User: The target is the HTH-type transcriptional regulator SarZ: MEDLYLENQLCFPLYAASKEITKYYTPLLKPLGLTYTQYLVMLVLWEKHQVTMKDLGKILCLDSGTLTPVIKKLAEKEYLTRARDTLDERIVRISLTDNGKFLAKKAETIPSEIFAHLPLEPDELVLLQKLTTKMVNNFRHTT

The starting binder is an antibody Fv: VH: QVQLVQSGAEVKKPGASVKVSCKAFGYIDKFTLDHWVRQAPGQGLEWVGWIYLVPGITNYAQKFQGRVTMTRDTSISTAYMELSRLRSDDTAVYYCARLEPDEVNTYIWGQGTMVTVSS VL: DIQMTQSPSSVSASVGDRVTIACRASESIGNRLNWYQQRPGKAPQLLIYAASNLESGVPSRFSGSGSGTDFTLTINSLQPEDFATYYCQQTSGRRYTFGGGTKLEIK

Where does it sit?

Advisor: On the stretch of SarZ from Pro111 to Thr133, two helical segments joined by a short loop. The site offers nonpolar surface at Phe115, Pro122, Leu125 and Val126, an acidic cluster of Glu121, Asp123 and Glu124, and a positive charge at Lys130. All structures and binding effects here are model predictions, so experiments might show something different.

Binder residues carry H: or L: for the heavy or light chain, numbered sequentially along each, and target residues have no prefix. Each step is compared with the parent, the best design so far.

User: Evaluate H:F31Y + L:R32E: better binder, worse binder, or equivalent?

Advisor: H:Phe31 rests against Gln129, Lys130 and Thr133, while L:Arg32 contacts Glu121 and forms a salt bridge with Glu124. The prediction is a far worse binder, so the parent stays. The variant cannot be placed reliably on the target. A glutamate facing the acidic cluster is plausibly repelled, though the added tyrosine hydroxyl may also contribute.

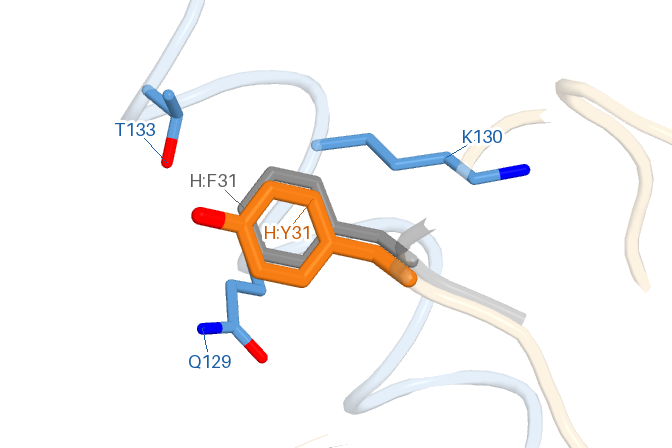
H:F31Y with Gln129, Lys130 and Thr133, showing the old side chain in gray, the new one in orange and target residues in blue. Here and below, any dashes link polar atoms that lie close in one sampled model; some don't hold up in repeat predictions, and the text doesn't count them.

User: Any binding benefit from H:V54P + L:S92R?

Advisor: H:Val54 only grazes Gln129, as L:Ser92 does Glu121. Yes, there is a predicted benefit, and both substitutions carry forward. The new residues remain just as peripheral, but neighbouring H:Pro55 gains contact with Pro111. Proline may steady CDR-H2, and arginine may complement the nearby acids; their effects cannot be separated here.

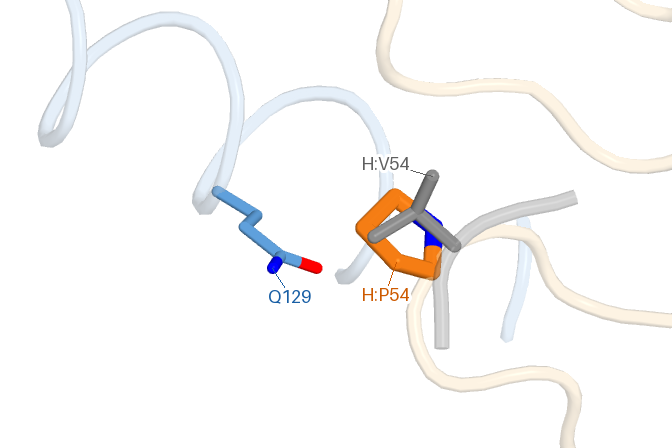
H:V54P, shown with Gln129 of the target.

User: Predict the outcome of H:P101D on complex formation.

Advisor: H:Pro101, in CDR-H3, lies against Val126, Leu127 and Lys130, and its backbone hydrogen-bonds to Lys130. Complex formation is predicted to be strongly disfavoured, so proline stays. Aspartate keeps the hydrogen bond but loses the packing. Even with a lysine nearby, this spot seems to need nonpolar contact, and perhaps proline's rigidity, more than a negative charge.

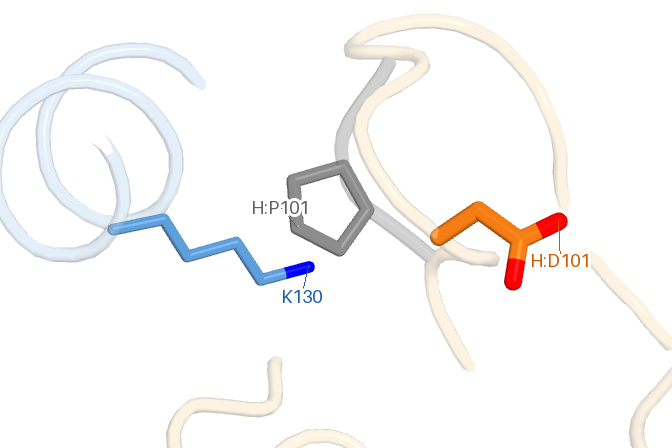
H:P101D with Lys130, the old binder superimposed on the new pose.

User: Is the effect of L:R94M on affinity positive, negative, or null?

Advisor: L:Arg94, in CDR-L3, leans on Phe115 and Pro122 and hydrogen-bonds to the backbone of Leu118 and Leu120. The predicted effect is about null, and the parent keeps arginine. Methionine preserves the packing without those hydrogen bonds, while H:Asp102 gains a salt bridge to Lys130. Either the bonds add little net benefit or the new bridge offsets their loss.

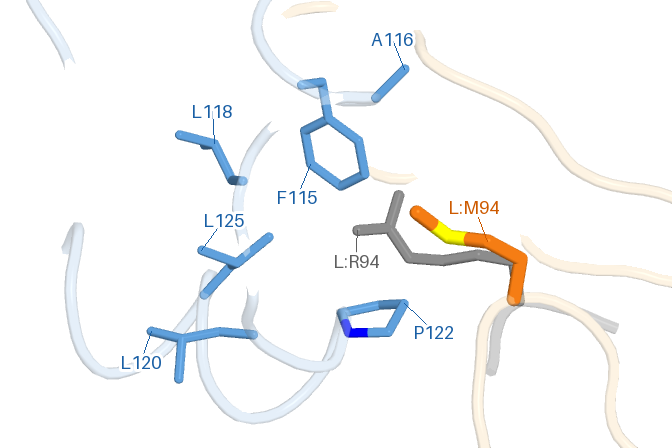
L:R94M among Phe115, Leu118, Leu120 and Pro122.

User: Which direction does affinity move with L:G93K + L:Y96F?

Advisor: The backbone of L:Gly93 hydrogen-bonds to Glu121, and L:Tyr96 just brushes Pro122. Predicted affinity moves sharply downward, and the pair is dropped. No dependable bound arrangement emerges. The loop may need glycine's small size or backbone freedom, but removal of the tyrosine hydroxyl could matter too.

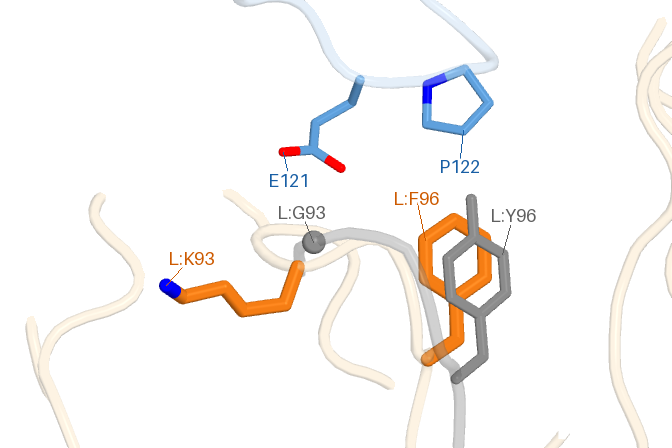
L:G93K + L:Y96F with Glu121 and Pro122.

User: Does H:P55M make a better, worse or equivalent binder?

Advisor: H:Pro55, in CDR-H2, contacts Pro111. The variant is a better binder in the predictions and becomes the parent. Methionine reaches both Pro111 and Phe115, suggesting that a longer, flexible nonpolar side chain covers this patch more fully. Other contacts shift: H:Leu33 trades Asp123 for Val126, H:Trp50 loses Phe115, and H:Tyr52 loses its hydrogen bond to the Leu125 backbone.

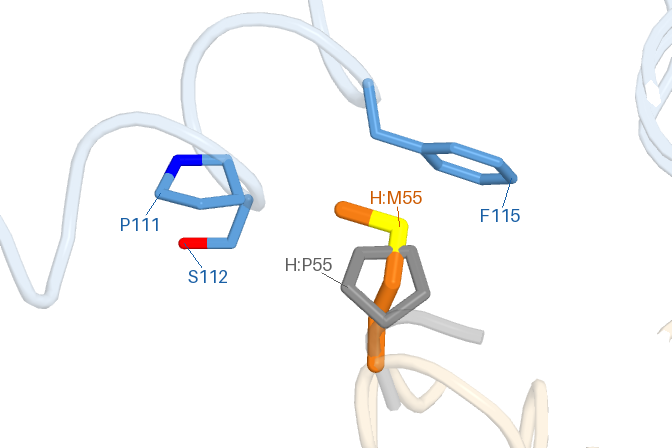
H:P55M with Pro111, Ser112 and Phe115.

User: Is there any binding benefit from H:L53Y + L:T91G?

Advisor: H:Leu53 has no consistent contact with the target, and L:Thr91 only skims Glu121. Yes, a benefit is predicted, and both substitutions join the parent. Neither new residue adds direct contact. However, H:Trp50 regains Phe115, H:Tyr52 settles against Pro122, and H:Leu33 returns from Val126 to Asp123. The gain is probably indirect, through how the loops sit, and cannot be assigned to either substitution.

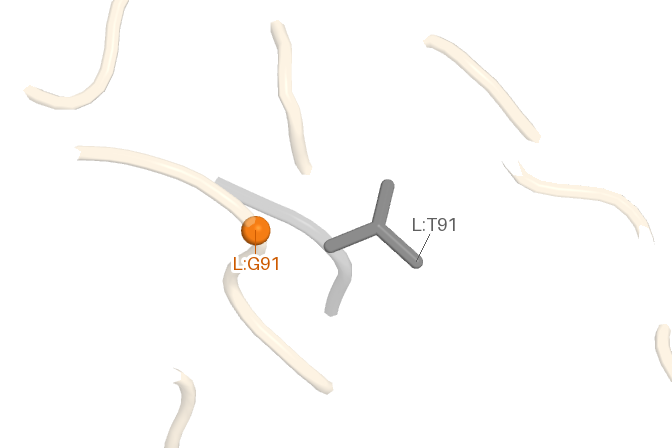
L:T91G, with no target residue near enough to be drawn.

User: What should H:V104G + L:R94K do to complex formation?

Advisor: H:Val104 sits against Asp123 and Glu124. In this parent, L:Arg94 contacts Phe115 and Pro122, hydrogen-bonds to the backbone of Phe115, Leu118 and Leu120, and bonds to Glu121 through its own backbone. Complex formation is predicted to be disfavoured, so the parent stands.

Glycine makes no lasting contact, and lysine only glancing ones. H:Tyr52 also loses Pro122, and H:Asn105 its backbone hydrogen bond to Asp123. Lysine keeps the charge but apparently cannot reproduce arginine's fit, although the missing valine may account for some or all of the cost.

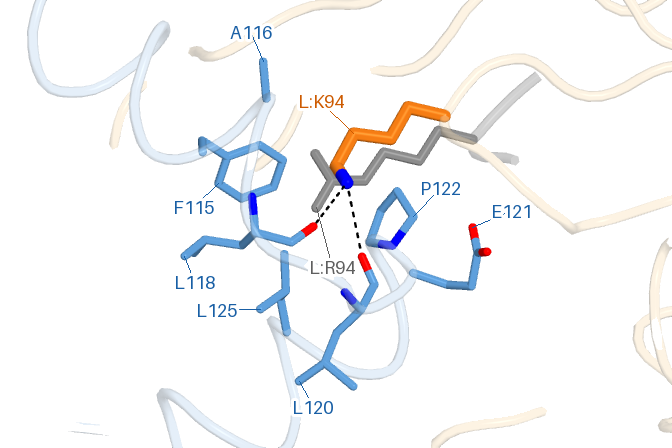
L:R94K with Phe115, Ala116, Leu118, Leu120, Glu121 and Pro122.

User: Is H:W50K positive, negative or null for affinity?

Advisor: H:Trp50, in CDR-H2, covers Phe115 and Pro122. The computed effect is strongly negative, and tryptophan stays. The variant has no trustworthy placement on SarZ. Replacing a broad aromatic ring with lysine probably removes packing and puts a charge against nonpolar surface.

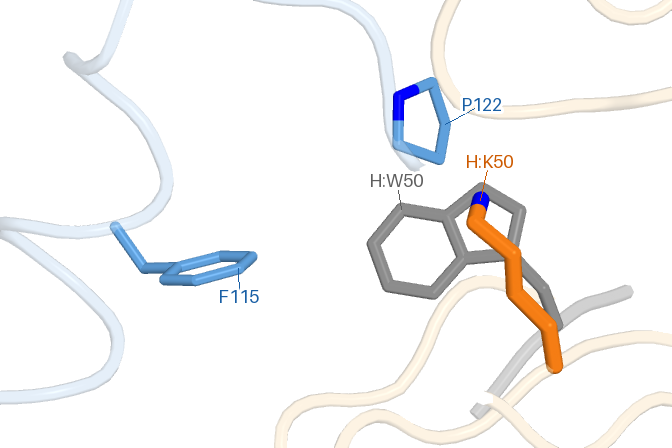
H:W50K with Phe115 and Pro122.

User: Which way does affinity go with H:D29T + L:Y96V?

Advisor: H:Asp29, in CDR-H1, lies against Lys130 and forms a salt bridge with it. L:Tyr96 lightly meets Glu121, Pro122 and Asp123. Modelled affinity goes downward, and neither substitution is kept. Both new residues lack steady contact, H:Tyr52 loses Pro122, and L:Arg94 loses its backbone bond to Glu121. The missing charge pair is a likely cost, and the smaller valine may also support CDR-L3 less well.

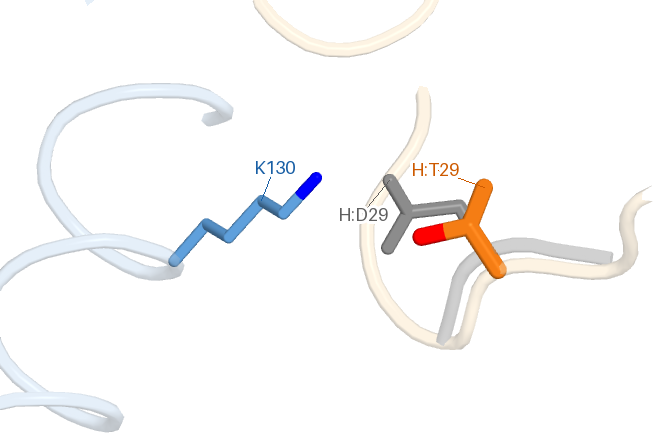
H:D29T, shown with Lys130.

User: Evaluate H:L33Y + L:R92N: better, worse or equivalent?

Advisor: H:Leu33, in CDR-H1, fits against Pro122 and Asp123, while L:Arg92 has only marginal contact with Glu121. A far worse binder is predicted, leaving the parent unchanged. The modelled complex is too uncertain to read contacts from. Tyrosine may be too bulky for leucine's space, and asparagine removes a positive charge near the acidic cluster; either could be responsible.

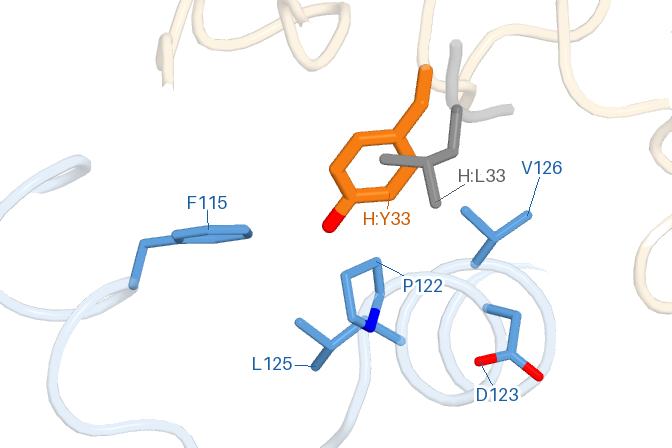
H:L33Y with Phe115, Pro122, Asp123, Leu125 and Val126.

User: Does binding benefit from H:F31N + L:R32V?

Advisor: H:Phe31 lies across Gln129, Lys130 and Thr133. L:Arg32, in CDR-L1, contacts Glu121 and now forms salt bridges with both Asp123 and Glu124. No, the pair is a large predicted liability and is discarded. Asparagine merely brushes Val126, Gln129 and Lys130, and valine holds no regular contact. H:Tyr52 again loses Pro122, and L:Arg94 its backbone bond to Glu121. Lost aromatic packing and lost charge pairing are both plausible causes, but as in the first step, the two positions change together.

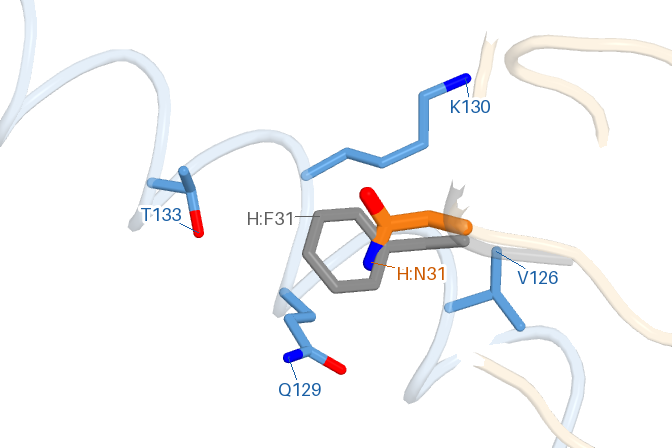
H:F31N with Val126, Gln129, Lys130 and Thr133.

User: Predict how L:R94Y affects complex formation.

Advisor: L:Arg94 rests on Phe115 and Pro122, bonds to the target backbone at Phe115, Leu118 and Leu120, and uses its own backbone to reach Glu121. Complex formation is predicted to be disfavoured, so arginine remains. Tyrosine keeps all of these except the Glu121 bond, and H:Tyr52 loses Pro122. Since flexible methionine is tolerated in an earlier parent, the rigid ring may be nudging the interface out of position.

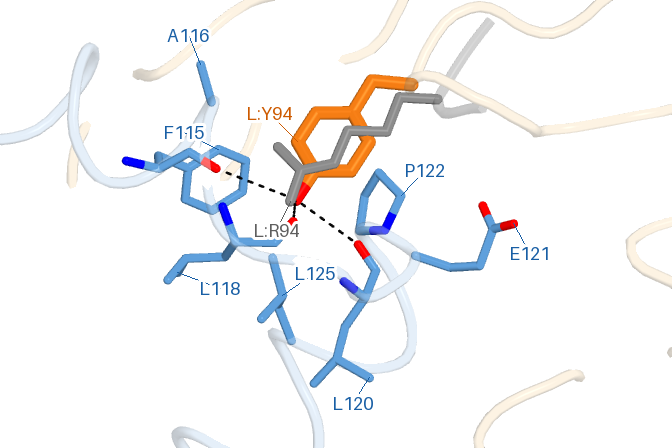
L:R94Y among Phe115, Leu118, Leu120, Glu121 and Pro122.

User: Is the effect of H:Y52N on affinity positive, negative, or null?

Advisor: H:Tyr52, in CDR-H2, nestles among Phe115, Pro122, Leu125 and Val126, hydrogen-bonding to Gln129 and the Leu125 backbone. The predicted effect is negative, and tyrosine is retained. Asparagine hardly reaches Phe115 and Val126. H:Pro101 gains contact with Val126 and Leu127, but H:Leu99 loses Val126, and Lys130 loses both its packing with H:Asp29 and its salt bridge with H:Asp102. A small polar group seems unable to replace a ring that both fills the space and hydrogen-bonds.

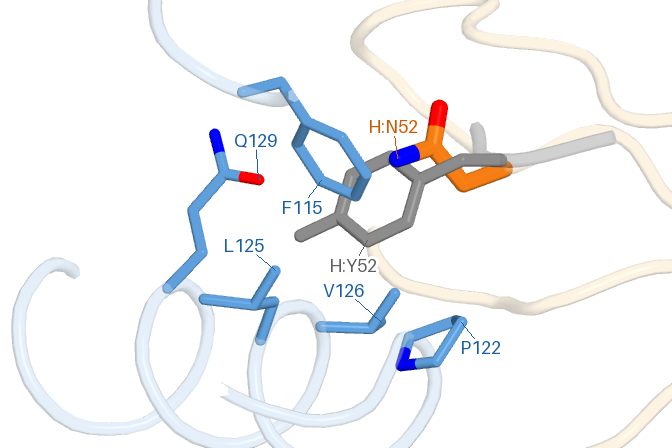
H:Y52N with Phe115, Pro122, Leu125, Val126 and Gln129.

User: Where does affinity move with H:W50F + H:E103D?

Advisor: H:Trp50 spans Phe115 and Pro122, while H:Glu103 only grazes Asp123. Affinity is expected to move downward, so the parent holds. Phenylalanine keeps Pro122 but not Phe115, and aspartate stays peripheral. H:Tyr52 loses Pro122, and H:Asn105 its backbone bond to Asp123. The smaller ring probably cannot bridge the patch, though the shorter acid in CDR-H3 may share the cost.

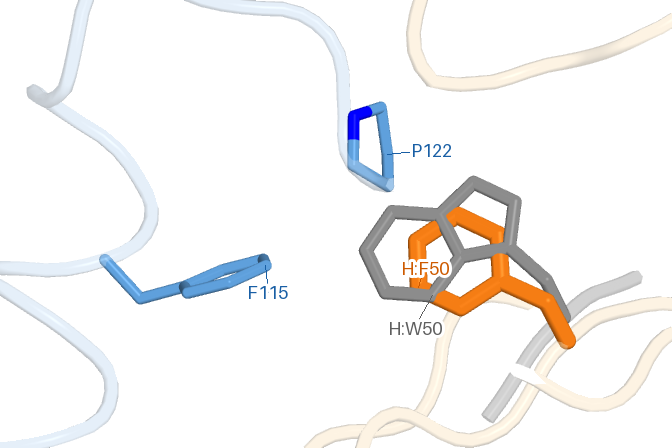
H:W50F with Phe115 and Pro122.

User: Does H:L33T give a better binder, a worse one, or an equivalent one?

Advisor: H:Leu33 contacts Pro122 and Asp123. The prediction is a far worse binder, and leucine stays. Threonine keeps only Pro122. H:Val104 also loses Asp123 and Glu124, and L:Arg32 loses its salt bridge to Asp123. Leucine's size and shape likely help seat both chains against the acidic cluster.

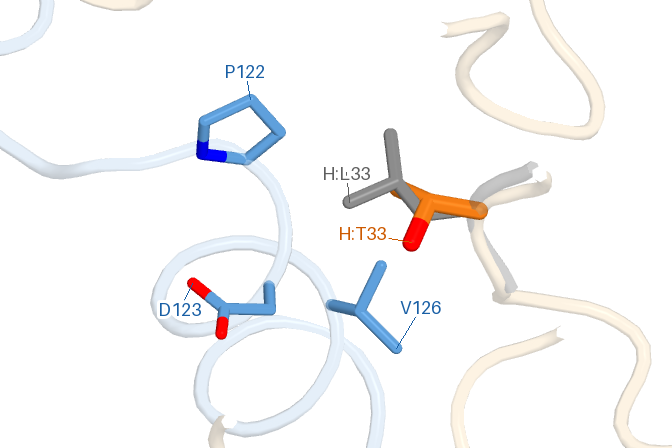
H:L33T with Pro122, Asp123 and Val126.

User: Which design ranks best overall?

Advisor: The one carrying H:L53Y + H:V54P + H:P55M + L:T91G + L:S92R. It ranks far above the start in predicted binding, and its interface is modelled with confidence.

Its sequence is: VH: QVQLVQSGAEVKKPGASVKVSCKAFGYIDKFTLDHWVRQAPGQGLEWVGWIYYPMGITNYAQKFQGRVTMTRDTSISTAYMELSRLRSDDTAVYYCARLEPDEVNTYIWGQGTMVTVSS VL: DIQMTQSPSSVSASVGDRVTIACRASESIGNRLNWYQQRPGKAPQLLIYAASNLESGVPSRFSGSGSGTDFTLTINSLQPEDFATYYCQQGRGRRYTFGGGTKLEIK

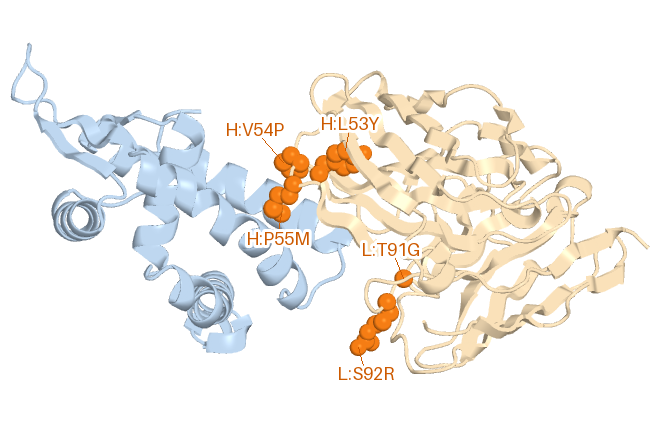
The whole final complex, with the target pale blue, the binder pale orange and side chains that differ from the start as orange spheres.

User: What does this target want from a binder?

Advisor: The predictions favour large aromatics over Phe115 and Pro122, supplied by H:Trp50 and H:Tyr52, with flexible, nonpolar H:Met55 reaching toward Pro111. They also favour medium-sized, nonpolar H:Leu33 against Pro122 and Asp123, and proline at H:101. At L:94, arginine or methionine suits the site, while tyrosine fares worse.

Paired substitutions suggest, less firmly, matching the charges with L:Arg32 at the acidic cluster and H:Asp29 at Lys130, and keeping H:Phe31 and H:Val104 for packing and L:Gly93 for backbone contact. Positions with little direct contact in CDR-H2 and CDR-L3 can help too, probably by positioning their neighbours.

The predictions argue against shrinking the central packing residues, putting lysine at H:50 or aspartate at H:101, and, more tentatively, crowding H:33 or facing the acidic cluster with another acid.